Replacements in a minibinder against a LuxR family regulator

A helix-borne tyrosine, with an arginine next in sequence, marks the binding site on this regulatory LuxR family protein from Gammaproteobacteria. All structures and outcomes here are computational predictions, and none comes from an assay.

Target sequence, possibly one domain of the protein: MKSFQPQTNGSPFDLLSEREIQIALMIASCEKVQSISDKLCLSPKTVNTYRYRIFEKLSISSDVELALLAVRHGMVDATT

Starting minibinder, 85 residues: SNAASKKKKMIVTKKMFKDFKEMLKDAKKQIKKAKKAGDKKQLRMLKDMYDDTLEFIERLAEQQPNSKRIKKLLKDAKKVFKLLD

Co-folded model of the target and the binder:
């Protein structure tokens, strides 16, 4: 059975670009902005601008909501 | 807004505005450095990294058309990202 494009019954993370997913998963794994900044060679302000873009695309407003959403959708492992 | 657009509205705080201003300052430095070095791979990465940022700022400006700060931010962003052209 072939369906045409439906909408998103999948993960809301499908709305994110590859770089946004990378940063979202780091945030959801409780990495601090400074650590993300160091690992990706981005300024902390740039990392924060990614946070705002991710929050807008996922319709959330906090790192905690991002982590909960990521665990719910199997993007991160809550036990690790 | 009407029922068809029940998407949440993002609140633009002073911190958020400051973070974007500083990000644009850093982006300008990185673009100029990559151009001077002839580093086309870095320029492509910078373009990919910031491309969605302009679209995001445009959406903020549409949501708050009377905000002088956001309009200025959009103009500044357009100038910086034009360096990638």
């Amino acid at each position: 059975m072939k369906s045409f494009q439906p909408q998103t019954n999948g993960s809301p993370f499908d709305l994110l670009s590859e770089r946004e997913i990378q940063i979202a998963l780091m945030i959801a794994s409780c990495e601090k902005v400074q650590s993300i900044s160091d690992k990706l060679c981005l300024s902390p302000k740039t990392v924060n601008t990614y946070r705002y873009r991710i929050f807008e695309k996922l319709s959330i407003s906090s790192d905690v909501e991002l982590a909960l959403l990521a665990v719910r959708h199997g993007m991160v492992d809550a036990t690790t | 807004s009407n029922a068809a657009s029940k998407k949440k509205k993002m609140i633009v705080t002073k911190k958020m505005f400051k973070d974007f201003k500083e990000m644009l300052k850093d982006a300008k430095k990185q673009i100029k450095k990559a151009k001077k070095a002839g580093d086309k791979k870095q320029l492509r990465m910078l373009k990919d990294m910031y491309d969605d940022t302009l679209e995001f700022i445009e959406r903020l400006a549409e949501q708050q058309p009377n905000s002088k700060r956001i309009k200025k931010l959009l103009k500044d962003a357009k100038k910086v990202f034009k360096l990638l052209d």

That tyrosine is target Tyr52, and the binder meets it with an N-terminal loop and helices 1 and 2. Each candidate is made from, and compared with, the parent sequence, meaning the best design so far.

Candidate 1. E22G removes a helix 1 glutamate that rests against target Lys45. As far as binding the target goes, E22G is predicted to be beneficial. Gly22 only grazes Lys45, and binder Lys8 leaves target Ser59. These losses do not explain the gain, though the glutamate appears dispensable. This becomes the parent sequence.

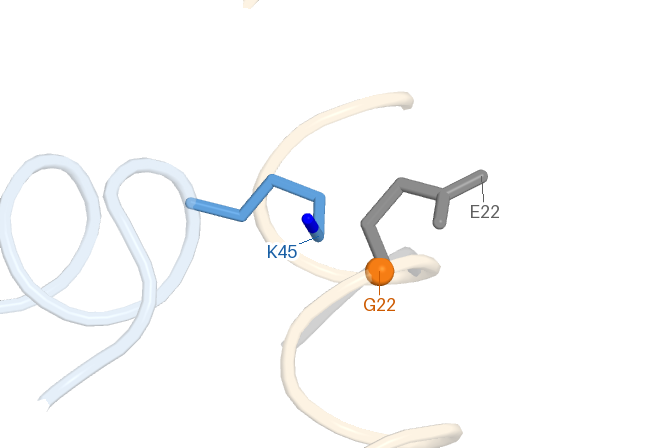
E22G beside target Lys45, with the old side chain gray, the new one orange and the target's residues blue. Throughout, dashed lines are the polar contacts of just the one model drawn; the discussion ignores those that don't recur across predictions.

Candidate 2. M10I, D19N and Y50E come together. In the binder, loop residue Met10 lies against target Phe55 and Glu56, Asp19 in helix 1 packs and hydrogen-bonds with target Asn48 and Tyr52, and Tyr50 in helix 2 skims target Thr46. The replacements may render the binder far less potent than the parent sequence. No reliable binding arrangement emerges. Asparagine keeps aspartate's shape without its charge, which could weaken the hydrogen bonds, but its effect is not isolated.

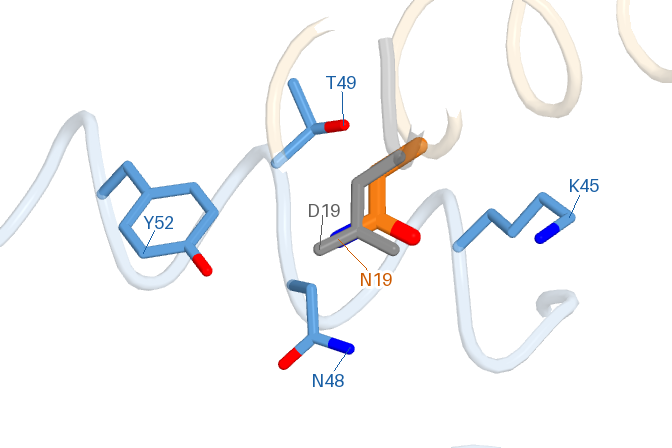
D19N with target Lys45, Asn48, Thr49 and Tyr52.

Candidate 3. D19S, D26E and D52N alter binder aspartates. Asp19 bonds to target Asn48 and Tyr52, and Asp26, further along helix 1, to target Ser43. Asp52 in helix 2 forms salt bridges with target Arg53 and Lys57 but sits near the like-charged target Glu20. With these replacements, predicted affinity falls sharply. The binder cannot be placed with confidence, perhaps because altered reach and lost charge disturb polar contacts on both helices.

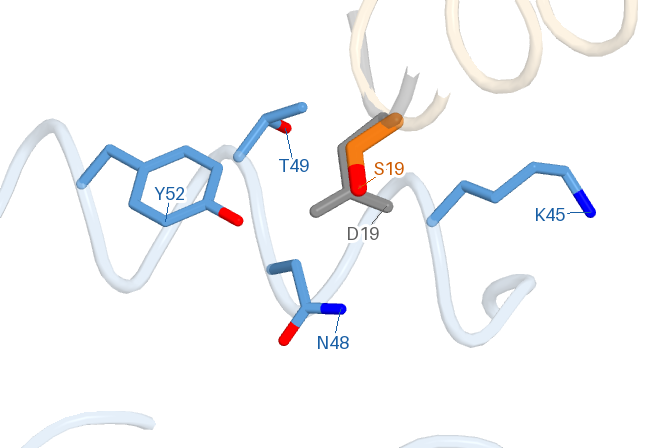
D19S laid onto the parent's pose, with target Lys45, Asn48, Thr49 and Tyr52.

Candidate 4. K7H, F20L and F56H change binder Lys7, a loop residue brushing target Ser59; Phe20, in helix 1 against target Thr49 and Tyr52; and Phe56, in helix 2 against target Tyr52, Arg53 and Glu56. For binding, the set is predicted to be highly detrimental. Binder Leu20 keeps target Thr49, and binder His56 touches Arg53 and hydrogen-bonds to Glu56, but neither reaches target Tyr52. His7 has no lasting partner, and binder Asp52 loses its bridge to Arg53. Uncovering the target's tyrosine is a plausible cause.

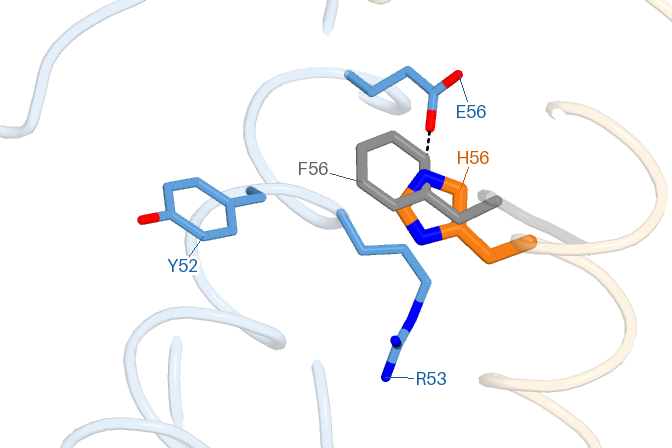
F56H with target Tyr52, Arg53 and Glu56.

Candidate 5. M49T and D52Y in helix 2 accompany I70M in helix 3, away from the interface. Binder Met49 packs against target Leu42 and Tyr50, with backbone hydrogen bonds to target Tyr50 and Arg53, while binder Asp52 sits among target Glu20, Arg53 and Lys57. The replacements may render the binder more potent than the parent sequence. Binder Thr49 retains the backbone bond to target Tyr50, the new binder Tyr52 lies on target Ser17 and Arg53, and Met70 stays clear. Trading salt bridges for ring packing and relief from Glu20 repulsion may pay, although no single replacement can be credited. All three carry forward in the new parent sequence.

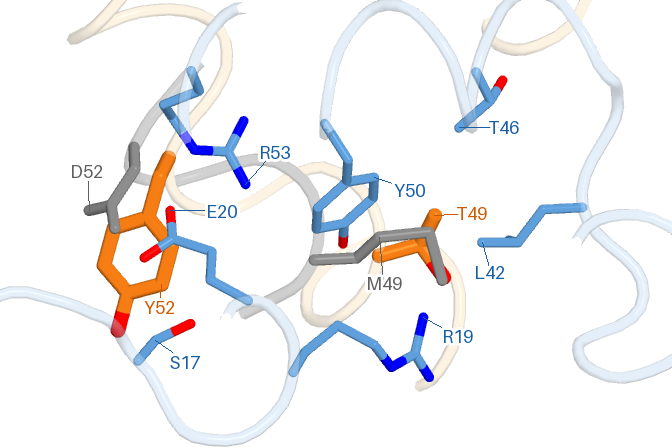
M49T and D52Y with target Ser17, Arg19, Glu20, Leu42, Thr46, Tyr50 and Arg53.

Candidate 6. K7M replaces binder Lys7, which in the current parent forms a salt bridge with target Glu56. In the event of K7M, affinity will probably drop steeply. Met7 finds no stable contact, and binder Tyr52 slips off target Arg53. Methionine is similar in length but uncharged, so the positive charge seems to be what holds this loop to the target.

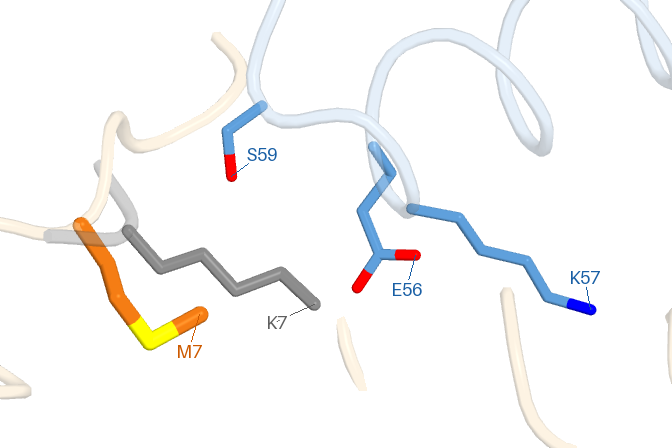
K7M with target Glu56, Lys57 and Ser59.

Candidate 7. M16E, Y50P and Y52F change binder Met16, in helix 1 against target Tyr52; binder Tyr50, now against target Thr46; and binder Tyr52, against target Ser17 and Arg53. The combination is computed to be very detrimental to binding. Binder Glu16 still touches the target's tyrosine, Pro50 loses Thr46, and Phe52 keeps Arg53, adding a backbone hydrogen bond, but loses Ser17. Binder Met10 also leaves target Phe55. Proline may distort helix 2, and glutamate likely suits an aromatic neighbor poorly.

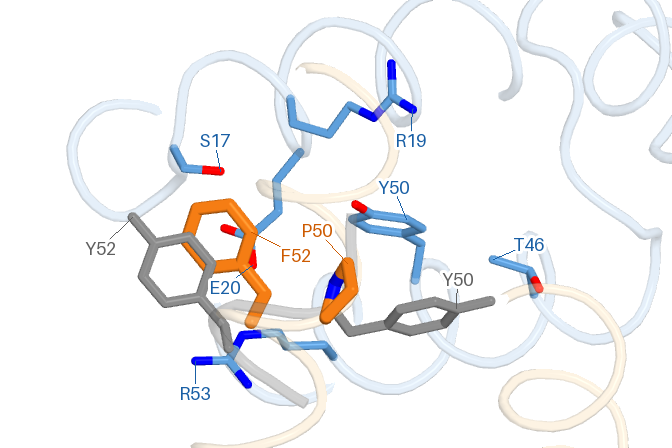
Y52F and Y50P with target Ser17, Arg19, Glu20, Thr46, Tyr50 and Arg53.

Candidate 8. D19E lengthens the binder side chain that bonds to target Asn48 and Tyr52. It may render the binder much less potent than the parent sequence. Yet binder Glu19 keeps the same partners, while binder Met23 gains target Lys45 and binder Tyr52 loses target Ser17. The contacts explain little of so large a drop. Possibly the extra methylene shifts the binder, making aspartate's exact reach important.

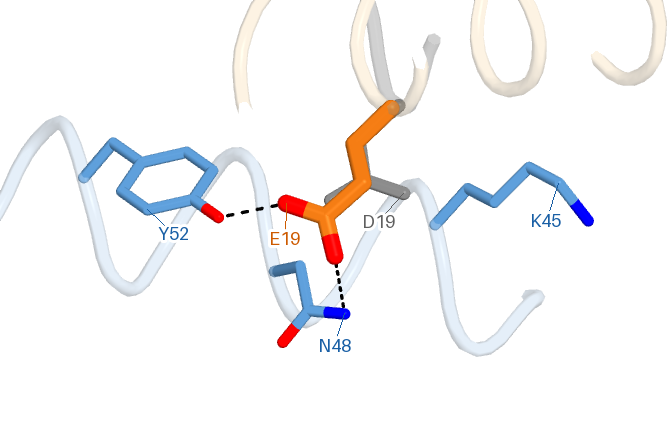
D19E with target Lys45, Asn48 and Tyr52.

Candidate 9. M16E and F56D replace binder residues that cover target Tyr52, with Phe56 also touching target Arg53 and Glu56. K71R alters a helix 3 lysine outside the interface. With this set, affinity will probably decrease greatly. The model settles on no dependable complex. Carboxylates probably make poor substitutes for the nonpolar surface around the target's ring.

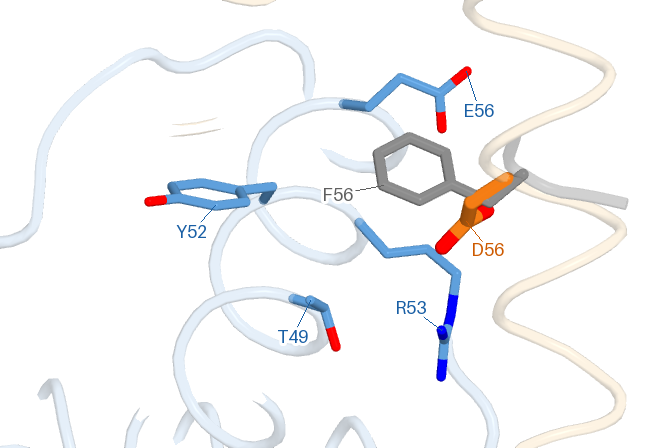
F56D laid onto the parent's pose, with target Thr49, Tyr52, Arg53 and Glu56.

Candidate 10. T49L, F56D and R59Q all fall in helix 2. Binder Thr49 has a backbone bond to target Tyr50, Phe56 covers target Tyr52, Arg53 and Glu56, and Arg59 forms a salt bridge with that glutamate. As far as binding goes, the set is predicted to be severely detrimental. The binder's position is left uncertain. Removing a positive charge and adding a negative one near target Glu56 may compound the loss of the ring.

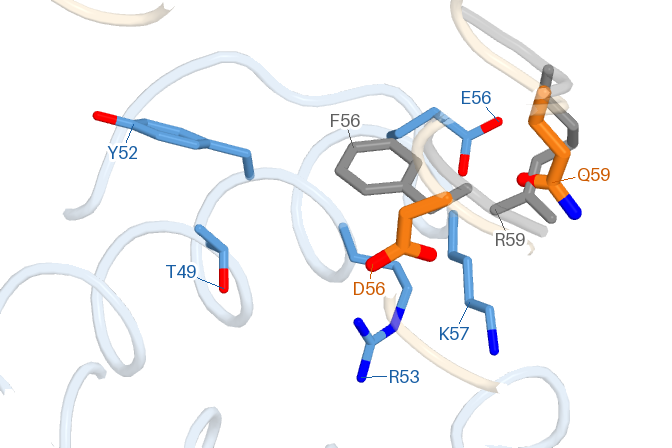
F56D and R59Q laid onto the parent's pose, with target Thr49, Tyr52, Arg53, Glu56 and Lys57.

Candidate 11. T49I, F56E and R59N revisit the binder's backbone bond to target Tyr50, its ring beside target Tyr52 and its bridge to target Glu56. They may leave the binder far less potent than the parent sequence. Binder Ile49 keeps the bond and packs against target Arg19, Leu42 and Tyr50, and binder Asp48 pairs with Arg19. Binder Glu56 bridges to target Arg53 but abandons target Tyr52 and approaches the target's own Glu56, to which binder Asn59 only hydrogen-bonds. Binder Met10 loses target Phe55. The new contacts apparently cannot offset lost aromatic packing and added repulsion.

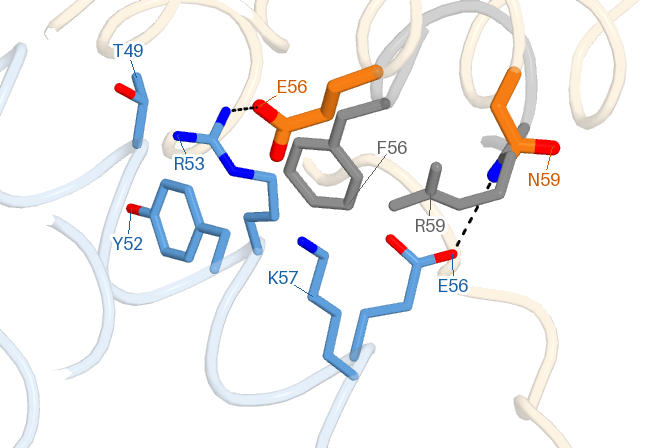
F56E and R59N with target Thr49, Tyr52, Arg53, Glu56 and Lys57.

Candidate 12. M16L, D19V and G22R run along helix 1, where binder Met16 touches target Tyr52, Asp19 bonds to target Asn48 and Tyr52, and Gly22 grazes target Lys45. Given these replacements, predicted affinity decreases markedly. No trustworthy pose results. Valine's side chain cannot hydrogen-bond, and arginine may be repelled by Lys45.

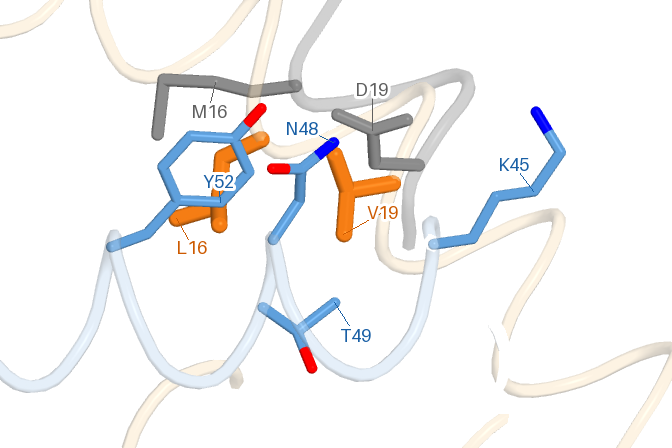
D19V and M16L laid onto the parent's pose, with target Lys45, Asn48, Thr49 and Tyr52.

Candidate 13. S1N and K28E alter a loop residue and a helix 1 residue with no lasting target contact. T49M restores methionine where binder Thr49 has its backbone bond to target Tyr50. For binding, the set is expected to be strongly detrimental. Binder Met49 keeps that bond and regains target Leu42, while Asn1 and Glu28 remain clear, but binder Tyr52 loses target Ser17 and Arg53. Methionine may be incompatible with that nearby tyrosine, though the other replacements could contribute.

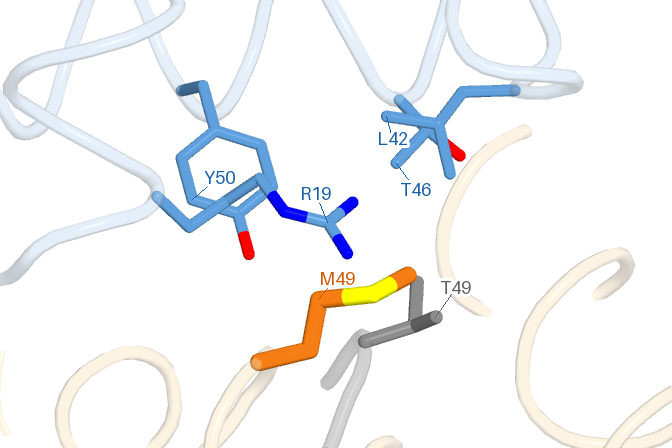
T49M with target Arg19, Leu42, Thr46 and Tyr50.

Candidate 14. F20Y adds a hydroxyl to the binder ring lying against target Thr49 and Tyr52. It may render the binder less potent than the parent sequence. Binder Tyr20 has the same neighbors, so the contacts give no explanation. The hydroxyl may be costly to bury without a hydrogen-bond partner.

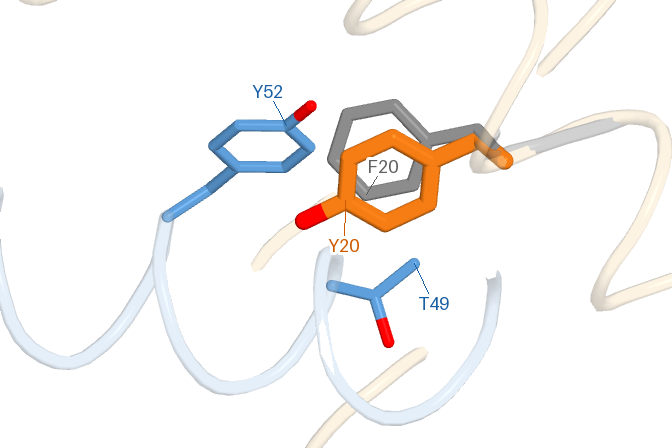
F20Y with target Thr49 and Tyr52.

Candidate 15. D19L, T49Y and R59Y replace the binder residues that bond to target Asn48 and Tyr52, to target Tyr50, and to target Glu56, respectively. In that event, affinity will probably fall a long way. The complex is not modelled convincingly. Bulkier, uncharged side chains presumably cannot stand in for the aspartate's hydrogen bonds or the arginine's salt bridge.

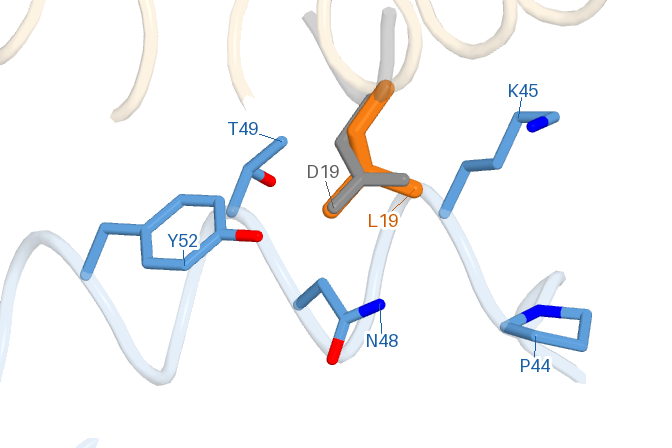
D19L laid onto the parent's pose, with target Pro44, Lys45, Asn48, Thr49 and Tyr52.

Candidate 16. K7Q, M16Y and D19Q change binder Lys7, paired with target Glu56; Met16, against target Tyr52; and Asp19, bonded to target Asn48 and Tyr52. The predicted effect on binding is heavily detrimental. No clear placement is found. Uncharging Lys7 and lengthening Asp19 are each predicted to be costly alone, which may account for this and leaves M16Y unresolved.

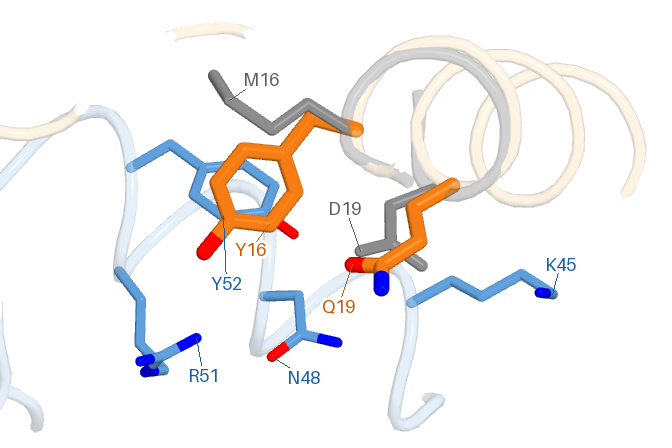
D19Q and M16Y laid onto the parent's pose, with target Lys45, Asn48, Arg51 and Tyr52.

Candidate 17. F56Y, R59K and Q63E surround target Glu56. Binder Phe56 packs against it and target Tyr52 and Arg53, Arg59 bridges to it, and Gln63 brushes it from helix 2. The replacements may render the binder far less potent than the parent sequence. Binder Tyr56 keeps the packing and adds a hydrogen bond to Glu56, Lys59 keeps the bridge, and binder Thr49 gains target Leu42. However, Glu63 brings a like charge near Glu56, and binder Met10 and Asp19 lose their packing on target Phe55 and Asn48, respectively. Repulsion is a plausible contributor, but it is not isolated.

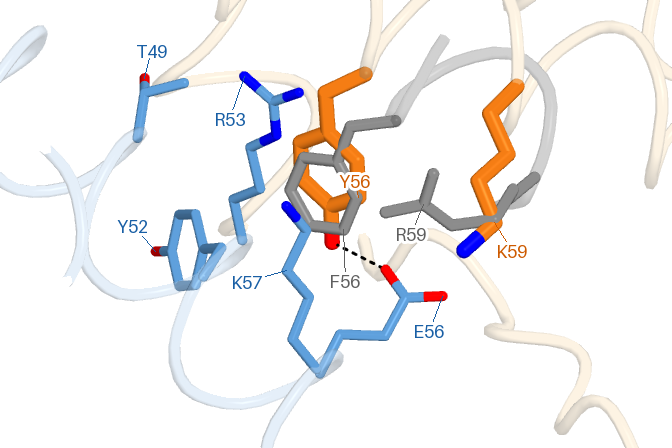
F56Y and R59K with target Thr49, Tyr52, Arg53, Glu56 and Lys57.

The best design overall is candidate 5, carrying E22G, M49T, D52Y and I70M. It is predicted to bind far better than the starting design, with a confidently modelled interface.

Final sequence: SNAASKKKKMIVTKKMFKDFKGMLKDAKKQIKKAKKAGDKKQLRMLKDTYDYTLEFIERLAEQQPNSKRMKKLLKDAKKVFKLLD

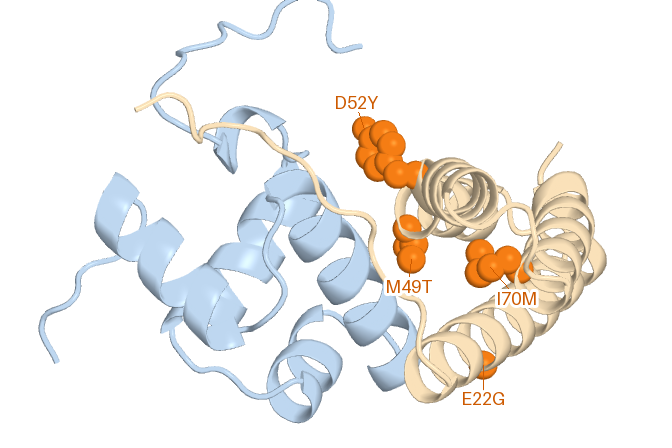
The final complex, with the target pale blue, the binder pale orange and side chains that differ from the start as orange spheres.

The predictions favor a nonpolar surround for target Tyr52, supplied by binder Met10, Met16, Phe20 and Phe56, with binder Met23 against target Thr46 and Thr49. At its edge they favor a short carboxylate, binder Asp19, bonded to target Asn48 and Tyr52, with binder Asp26 reaching target Ser43. Target Glu56 is best met by positive charge, from binder Lys7 and Arg59. In helix 2, the preferred combination is a small threonine at binder position 49 with tyrosines at 50 and 52, the first against target Thr46 and the second against target Ser17 and Arg53. Binder position 22 does well with glycine.

Single replacements argue against uncharging binder Lys7, lengthening Asp19 or adding a hydroxyl to Phe20. Less directly, the combined ones argue against acids at binder positions 16, 56 and 63, proline in helix 2 and larger side chains at binder position 49.